Reshaping a nanobody against a TF-B3 domain-containing protein

An arginine stood on a loop of the target, a TF-B3 domain-containing protein from Malvaceae, offering both a backbone for hydrogen bonding and a long, positively charged side chain. A 124-residue nanobody met this loop and the nearby strands mainly through two of its own binding loops, CDR2 and CDR3. Every structure and outcome described here was computed rather than measured.

Target sequence: MELCSKILKRTDVEVRLSFPTATMRKHFRLDQEGGKSVDFKVTDKYAKVWPFRLYTRNNGHPKPVLTKGWINFVKKNKLRVGDKVIFFVHENGDQLGIRVQRNIKLLGQEHWAEYM

Starting nanobody: QVQLVESGGSLVQPGGSLRLSCAASGRTFSILAMGWFRQAPGKEREFVAAIGLVISLTNYADSAKGRFTLSRDNTKNTVYLQMNSLKPDDTAVYYCAAIRELLSLRRPEEYDYWGQGTQVTVSS

The predicted pose of the binder on its target:
Amino acid sequence: MELCSKILKRTDVEVRLSFPTATMRKHFRLDQEGGKSVDFKVTDKYAKVWPFRLYTRNNGHPKPVLTKGWINFVKKNKLRVGDKVIFFVHENGDQLGIRVQRNIKLLGQEHWAEYM
Amino acid sequence: QVQLVESGGSLVQPGGSLRLSCAASGRTFSILAMGWFRQAPGKEREFVAAIGLVISLTNYADSAKGRFTLSRDNTKNTVYLQMNSLKPDDTAVYYCAAIRELLSLRRPEEYDYWGQGTQVTVSS
């Protein structure tokens, strides 16, 4: 089950991953008591575990961001602007997963290829 | 820094129903999921069901599917296990557990906090 996806922008590659609030509210309870940050782990297709911190700003426009762990993931996996990051729940409903797709041109046509 | 207190364990007849509750107290803002495990005499502790408190995840063991329902109170860090169509094989001590850093809902080694357990006995 897909939780959310985003095509990475420059700030997502250089600073932190930000999400549209509406997308995140479907699957994350961002308004939990007192908590502005939530630490969680995801697995990639190689079964490697990546720890992230989800943080929500307290300014009336709560835009959730991944701050801790995200840039390390970007650097280690050489993610680029234009890559599509997908957060999902594994089919057994047990674990969180992350996948990355990369846009490629083949015969003048754009295609999404599985990158990781 | 988190305490878990189970309640609701009792003696019931086969086919009966029982509702367990688990209340979390202390630094509960850091809990990502809560789950139920059970241990019968002479057996290993086994997964029953778990629910995410922040991320919308729910998972049931095969033995629980269709008979047990896990729910949470939206205003509290309290989860409930509604057990229907109880069988003698469901006799066990039921433990509540909580995870701070969610990786896997089904693995007991991932759970940071455990309650003392509540006895459920299903006798003919």

Residues are numbered sequentially along each chain. At the start, the binder's CDR2 laid Val54, Ile55 and Leu57 against a hydrophobic surface formed by target Phe28, Val38, Phe40, Val89 and Leu96. CDR3 made backbone hydrogen bonds with target Lys41 and Asp94. Each trial applied one or more swaps to the incumbent, the best design so far.

The first trial, L105A, was a predicted setback. Binder Leu105 had hydrogen-bonded to target Asp94 through its backbone, and the alanine variant could not be placed reliably. Since alanine keeps the same backbone, those contacts did not explain the loss. Leucine stayed.

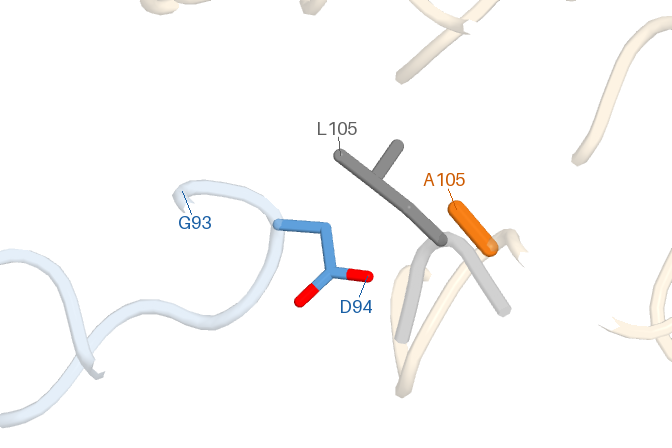
L105A beside target Gly93 and Asp94, with the old side chain gray, the new one orange and target residues blue. Each close-up shows one of several predicted models, with close polar atoms joined by dashes; only those that persist from model to model count as bonds in the text.

When L32A and R107L were modeled together, the complex was predicted to be stabilized. In CDR1, Leu32 had rested on target Val38, whereas alanine only grazed Val38 and Asp39. Binder position 107 had no lasting contact before or after. Elsewhere, binder Ile55 reached target Leu3, while binder Glu101 packed against target Asp39 and binder Leu102 paired with its backbone. Binder Ser104 lost a hydrogen bond to target Asp94. A smaller residue at 32 may have let CDR3 settle closer, but neither swap was tested alone. Both entered the incumbent.

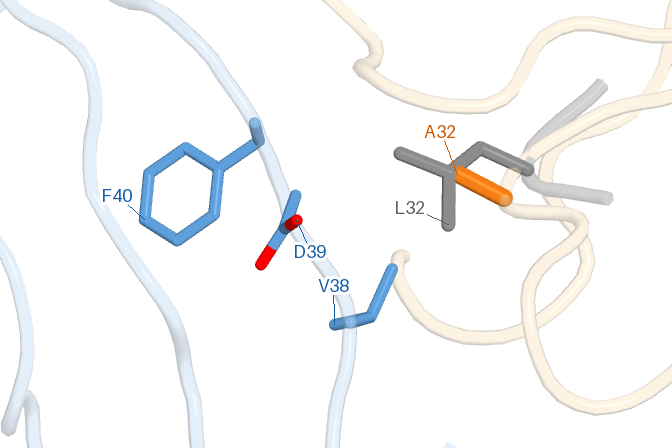
L32A with target Val38, Asp39 and Phe40.

Next came S104D, which sharply lowered the predicted affinity relative to the incumbent. Binder Ser104 had hydrogen-bonded to the backbone of target Asp94 and lain against Gln95; with aspartate, no dependable pose emerged. The swap replaced a hydrogen-bond donor with a negative charge beside an acidic target residue, a plausible reason for the loss. It was discarded.

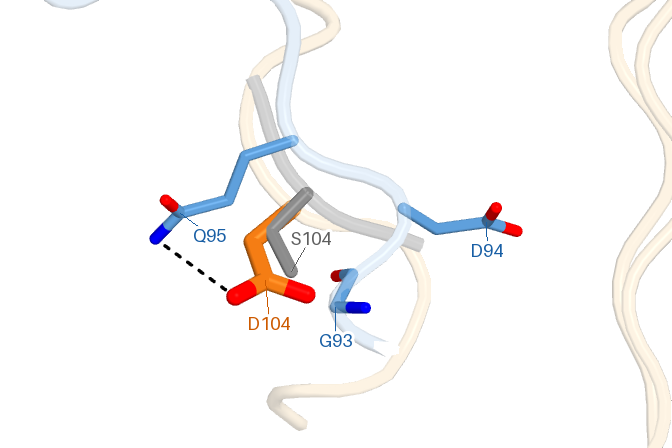
S104D with target Gly93, Asp94 and Gln95.

Under R100Y and S104A, the modeled interface became much weaker. Binder Arg100 had only brushed target Asp39, and the variant had no trustworthy placement. Alanine lacks the hydroxyl that Ser104 offered to the target backbone, but losing a positive charge near Asp39 could also have mattered. Neither swap was kept.

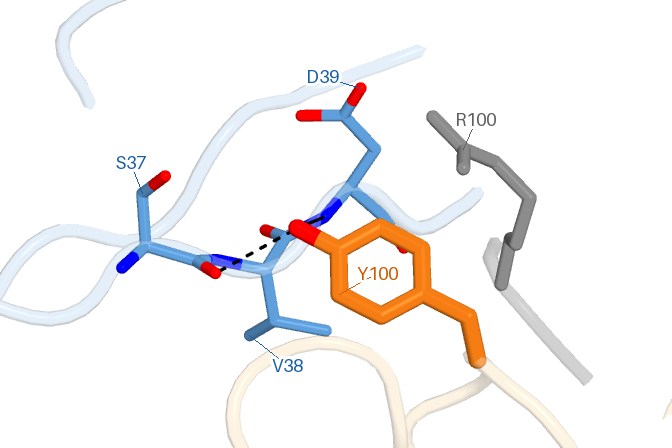
R100Y with target Ser37, Val38 and Asp39.

After L107T, the predicted affinity was lower, and the incumbent stood. Neither side chain held a steady contact with the target, although binder Ile55 lost touch with target Leu3. The advantage of leucine over threonine was presumably indirect, perhaps acting through the shape of CDR3.

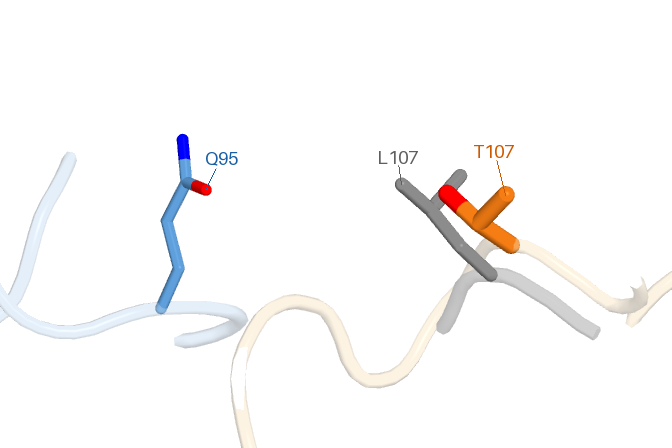
L107T with target Gln95.

With I55H and L57M in the binder, predicted binding stayed about level. The pose, however, shifted. Ile55 had packed against target Leu3, Phe28 and Phe40, whereas the more polar histidine lay against target His27 and Arg29 and bonded to both through its backbone. Met57 kept the contact with target Val89 and added Gln95 and Leu96.

Binder Ile51 and Gly52 now engaged target Arg29, and binder Leu53 met target Phe28. In exchange, binder Val54 lost its hold on target Arg29 and Val38, and binder Ser56 lost its backbone pairing with target His27. The gains and losses apparently cancelled, and the incumbent was retained.

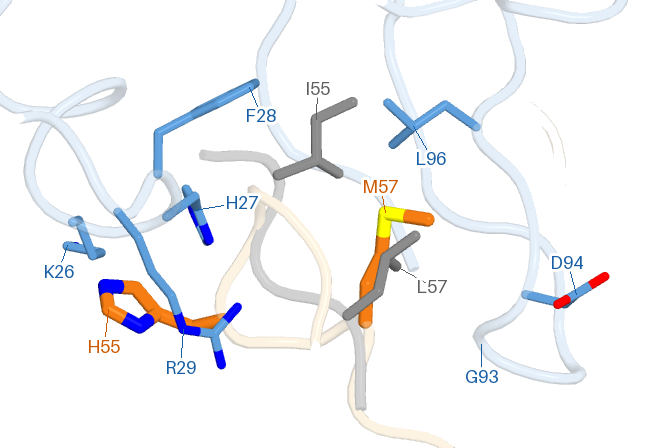
I55H and L57M, with the old binder laid onto the new pose, near target His27, Phe28, Arg29 and Leu96.

The pairing of V54L and L57F was a large predicted setback. Binder Val54 had paired its backbone with target Arg29 and leaned on Val38, while binder Leu57 touched target Val89. The variant found no convincing pose and was dropped. Both swaps kept hydrophobic character but added bulk, suggesting a poor fit at one position or both.

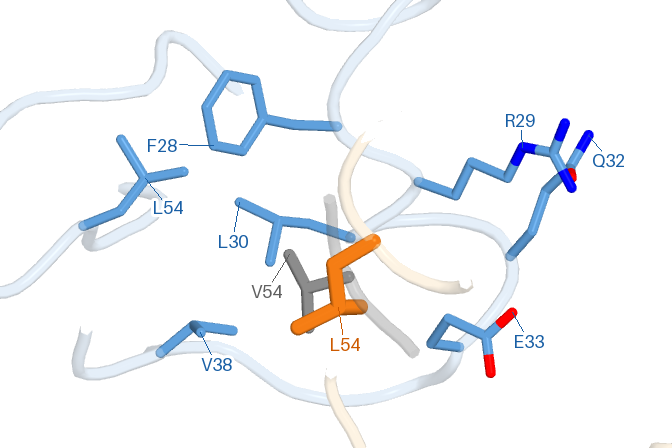
V54L with target Phe28, Arg29, Gln32 and Val38.

When V54N and S104E were modeled, the complex was predicted to be greatly destabilized. Its geometry was too uncertain to read new contacts from. Asparagine put a polar amide where valine had met target Val38, and glutamate brought negative charge toward target Asp94, as aspartate had. Either could have been responsible, and both were rejected.

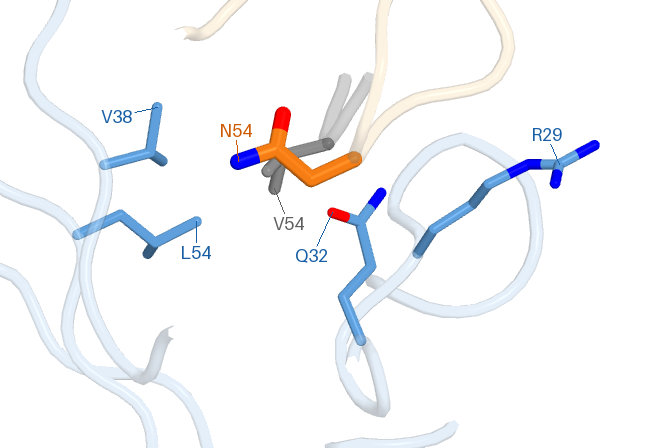
V54N, with the variant laid onto the earlier design's pose, near target Arg29, Gln32 and Val38.

The next trial combined L57F and S104Q, and computed affinity fell far below the incumbent's. No reliable arrangement replaced the old contacts with target Val89, Asp94 and Gln95. Glutamine is neutral but much longer than serine, so size might have mattered at binder position 104. The accompanying phenylalanine left that inference open, and the pair was set aside.

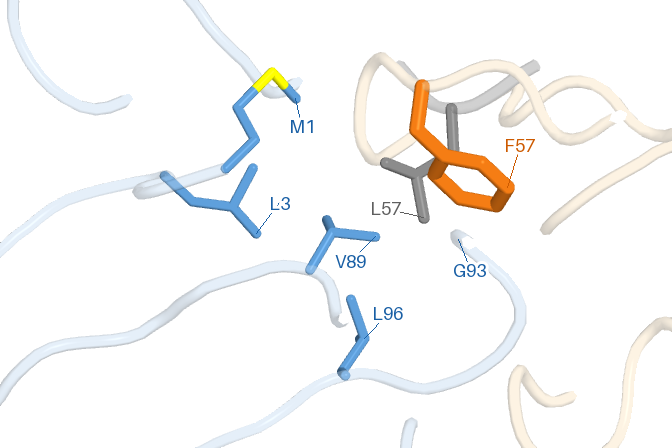
L57F with target Met1, Leu3, Val89 and Leu96.

Under L53W and V54I, the predicted interface became far weaker. Binder Leu53 had scarcely reached target Arg29, and the variant could not be docked with confidence. Tryptophan adds a large ring system, while isoleucine adds one carbon to the valine that faced target Val38. Crowding in CDR2 was a possible cause, and the incumbent remained.

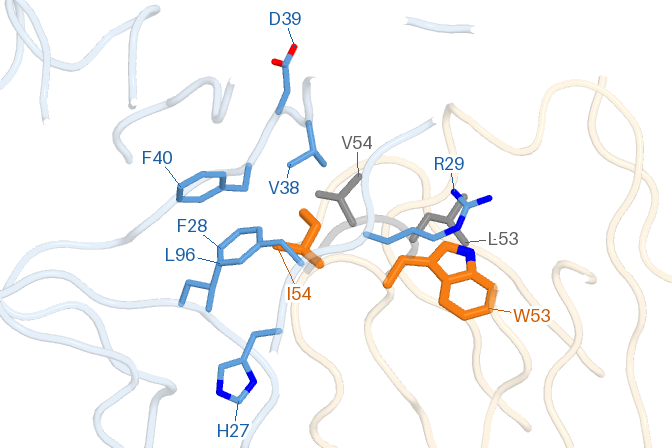
V54I and L53W with target Phe28, Arg29, Val38 and Phe40.

After V54R and L57N, the expected affinity was much lower. Hydrophobic side chains that had covered target Val38 and Val89 became charged and polar, respectively, and no clear pose resulted. Burying such groups against valines costs them their hydrogen bonds to water, which probably contributed. Neither was adopted.

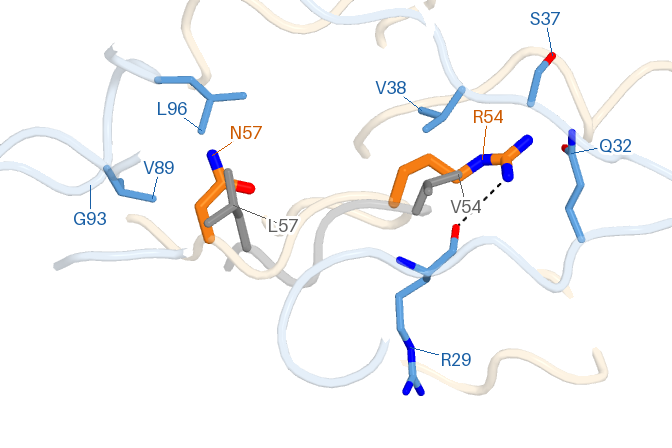
V54R and L57N with target Arg29, Val38, Val89 and Leu96.

With A32L, L103V and L105S, predicted binding went down steeply. Binder Leu103 had packed against target Lys41, Val42 and Val49 and paired with the backbone of Leu96, while binder Leu105 paired with target Asp94. The variant's position was unresolved. Valine may have been too short at 103, but the trial also restored bulk at 32 and altered the sensitive position 105. All were discarded.

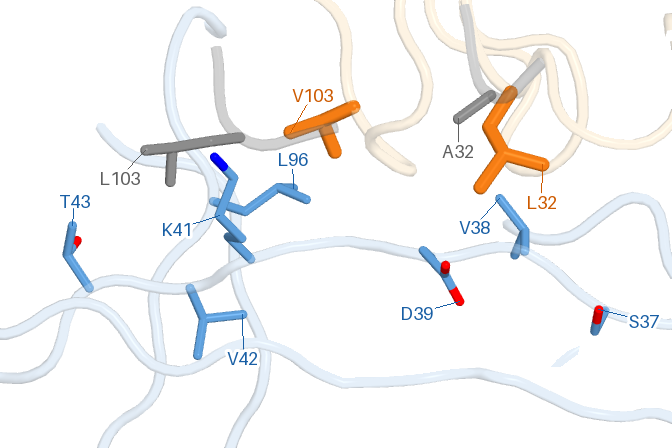
L103V and A32L, with the variant laid onto the earlier design's pose, near target Val38, Lys41, Val42 and Leu96.

The combination of I55M, S56L and L102F was a severe predicted setback. Binder Ile55 had sat against target Leu3, Phe28 and Phe40, and binder Ser56 had bonded to target His27. Binder Leu102 had paired with the backbone of target Asp39 and Lys41 while touching Leu96. With no credible pose for the variant, the loss could not be assigned to any one change of shape. The incumbent stood.

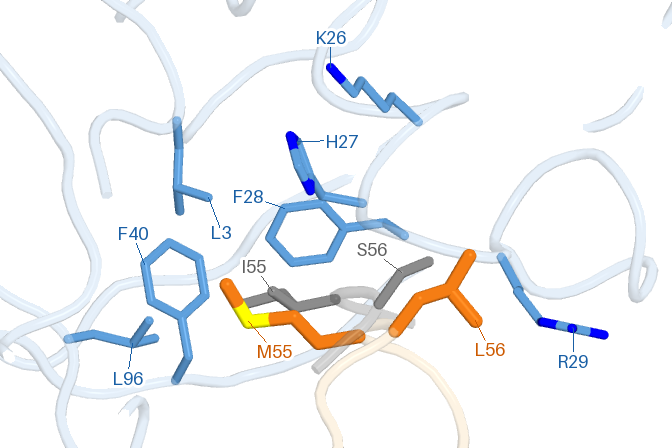
I55M and S56L with target Leu3, His27, Phe28 and Phe40.

When S56D was modeled, the complex was predicted to be greatly stabilized. Aspartate kept the backbone pairing and packing with target His27, gave up serine's side-chain hydrogen bond, and came to lie against target Arg29. A negative charge beside that arginine was the likely benefit, although no salt bridge was seen. Because this swap was made alone, the gain belonged to it, and it joined the incumbent.

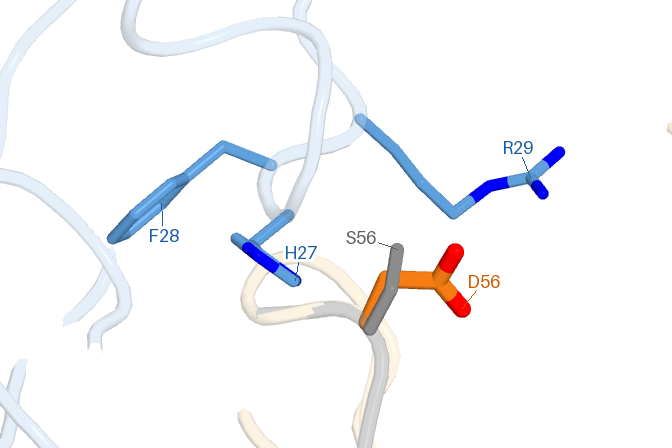
S56D with target His27, Phe28 and Arg29.

Then came A32D, D56R and L103F, which greatly lowered the predicted affinity. Binder Asp32 barely reached the like-charged target Asp39. Binder Arg56 added hydrogen bonds to the backbone of target Arg25 and Phe28, but placed positive charge near Arg29. Binder Phe103 traded target Val42 for Thr43 and Val49 and lost the backbone pairing with Leu96. Binder Leu105 regained its pairing with target Asp94. Repulsion and the lost pairing may have outweighed the additions, and the variant was rejected.

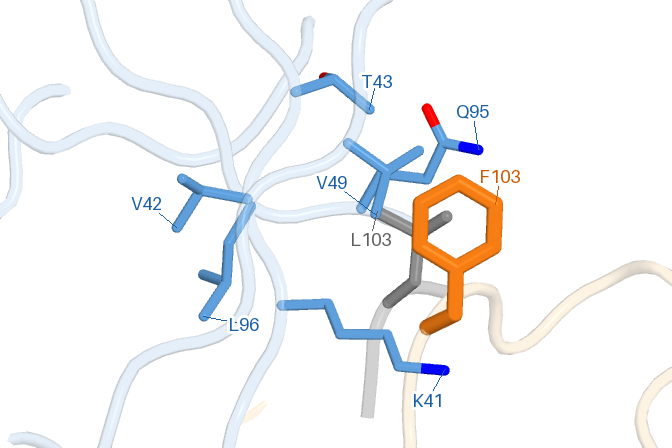
L103F with target Lys41, Val42, Thr43, Val49 and Leu96.

Under N59S, S104T and P108L, the predicted interface became stronger. Binder Asn59 had bonded to the backbone of target Asn92 and Gly93, whereas serine made no persistent contact; neither did proline or leucine at binder position 108. Thr104 kept the hydrogen bond to the backbone of target Asp94, lost the one to its side chain, and packed against Gln95. Alone among the replacements tried at 104, threonine preserved a hydroxyl, which may explain why it was tolerated. The credit could not be divided, and all three swaps were carried forward.

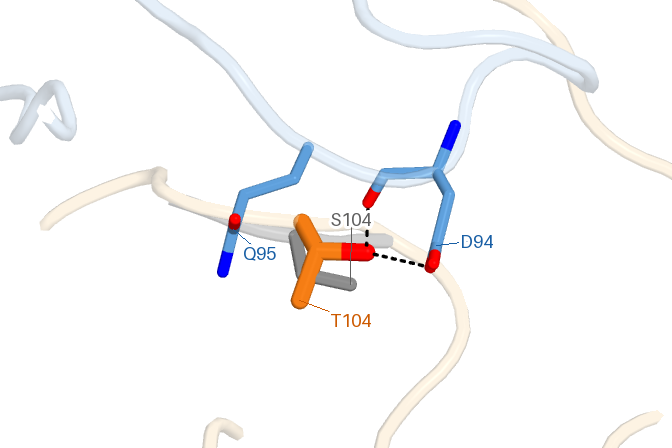
S104T with target Asp94 and Gln95.

After V54T, L57W and R106K, the computed affinity was much lower. Binder Thr54 kept valine's contacts, Trp57 spread from target Val89 onto Asp94, Gln95 and Leu96, and binder Lys106 formed a salt bridge with target Asp94, which arginine had only skimmed. Binder Ile55 exchanged target Phe40 for Leu3. These contacts did not readily explain so large a loss, though a polar group at 54 or bulk at 57 may have been costly. The swaps were dropped.

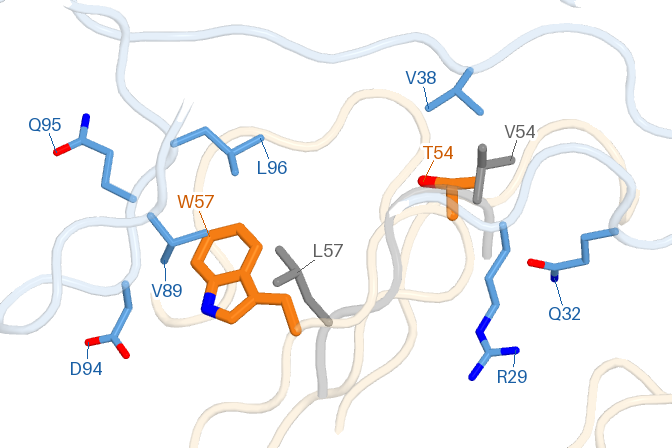
V54T and L57W with target Arg29, Val38, Val89, Asp94 and Leu96.

The best design overall carried L32A, S56D, N59S, S104T, R107L and P108L. It was predicted to bind far better than the starting nanobody, with a confidently modeled interface.

Final nanobody: QVQLVESGGSLVQPGGSLRLSCAASGRTFSIAAMGWFRQAPGKEREFVAAIGLVIDLTSYADSAKGRFTLSRDNTKNTVYLQMNSLKPDDTAVYYCAAIRELLTLRLLEEYDYWGQGTQVTVSS

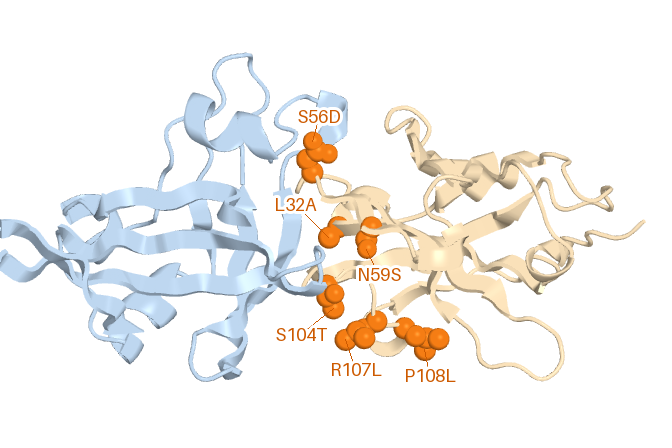
The whole final complex, with the target pale blue, the binder pale orange and side chains that differ from the start as orange spheres.

The predictions favored a binder that joined backbone pairing to closely fitted side chains. In CDR2, that meant Val54 against target Val38, Ile55 against target Phe28 and Phe40, and Leu57 against target Val89, although histidine at 55 with methionine at 57 did about as well in a shifted pose. The clearest single gain came from aspartate at binder position 56, beside target His27 and near Arg29, even though its direct contact with the arginine did not persist in the final model.

In CDR3, the predictions favored Leu102 and Leu103 paired with the target backbone at Asp39, Lys41 and Leu96, and a small hydroxyl-bearing residue at 104 facing target Asp94. Binder Glu101 and Glu110 met target Lys41, the latter through a salt bridge. Leucines at binder positions 105 and 107 were preferred to the smaller residues tried, despite lacking steady contacts in the final model, and the best design kept alanine at 32. The changes to avoid were negative charge at 104 and, on the weaker evidence of combined swaps, positive charge at 56, larger or polar residues at 54, and aromatic rings at 57, 102 or 103.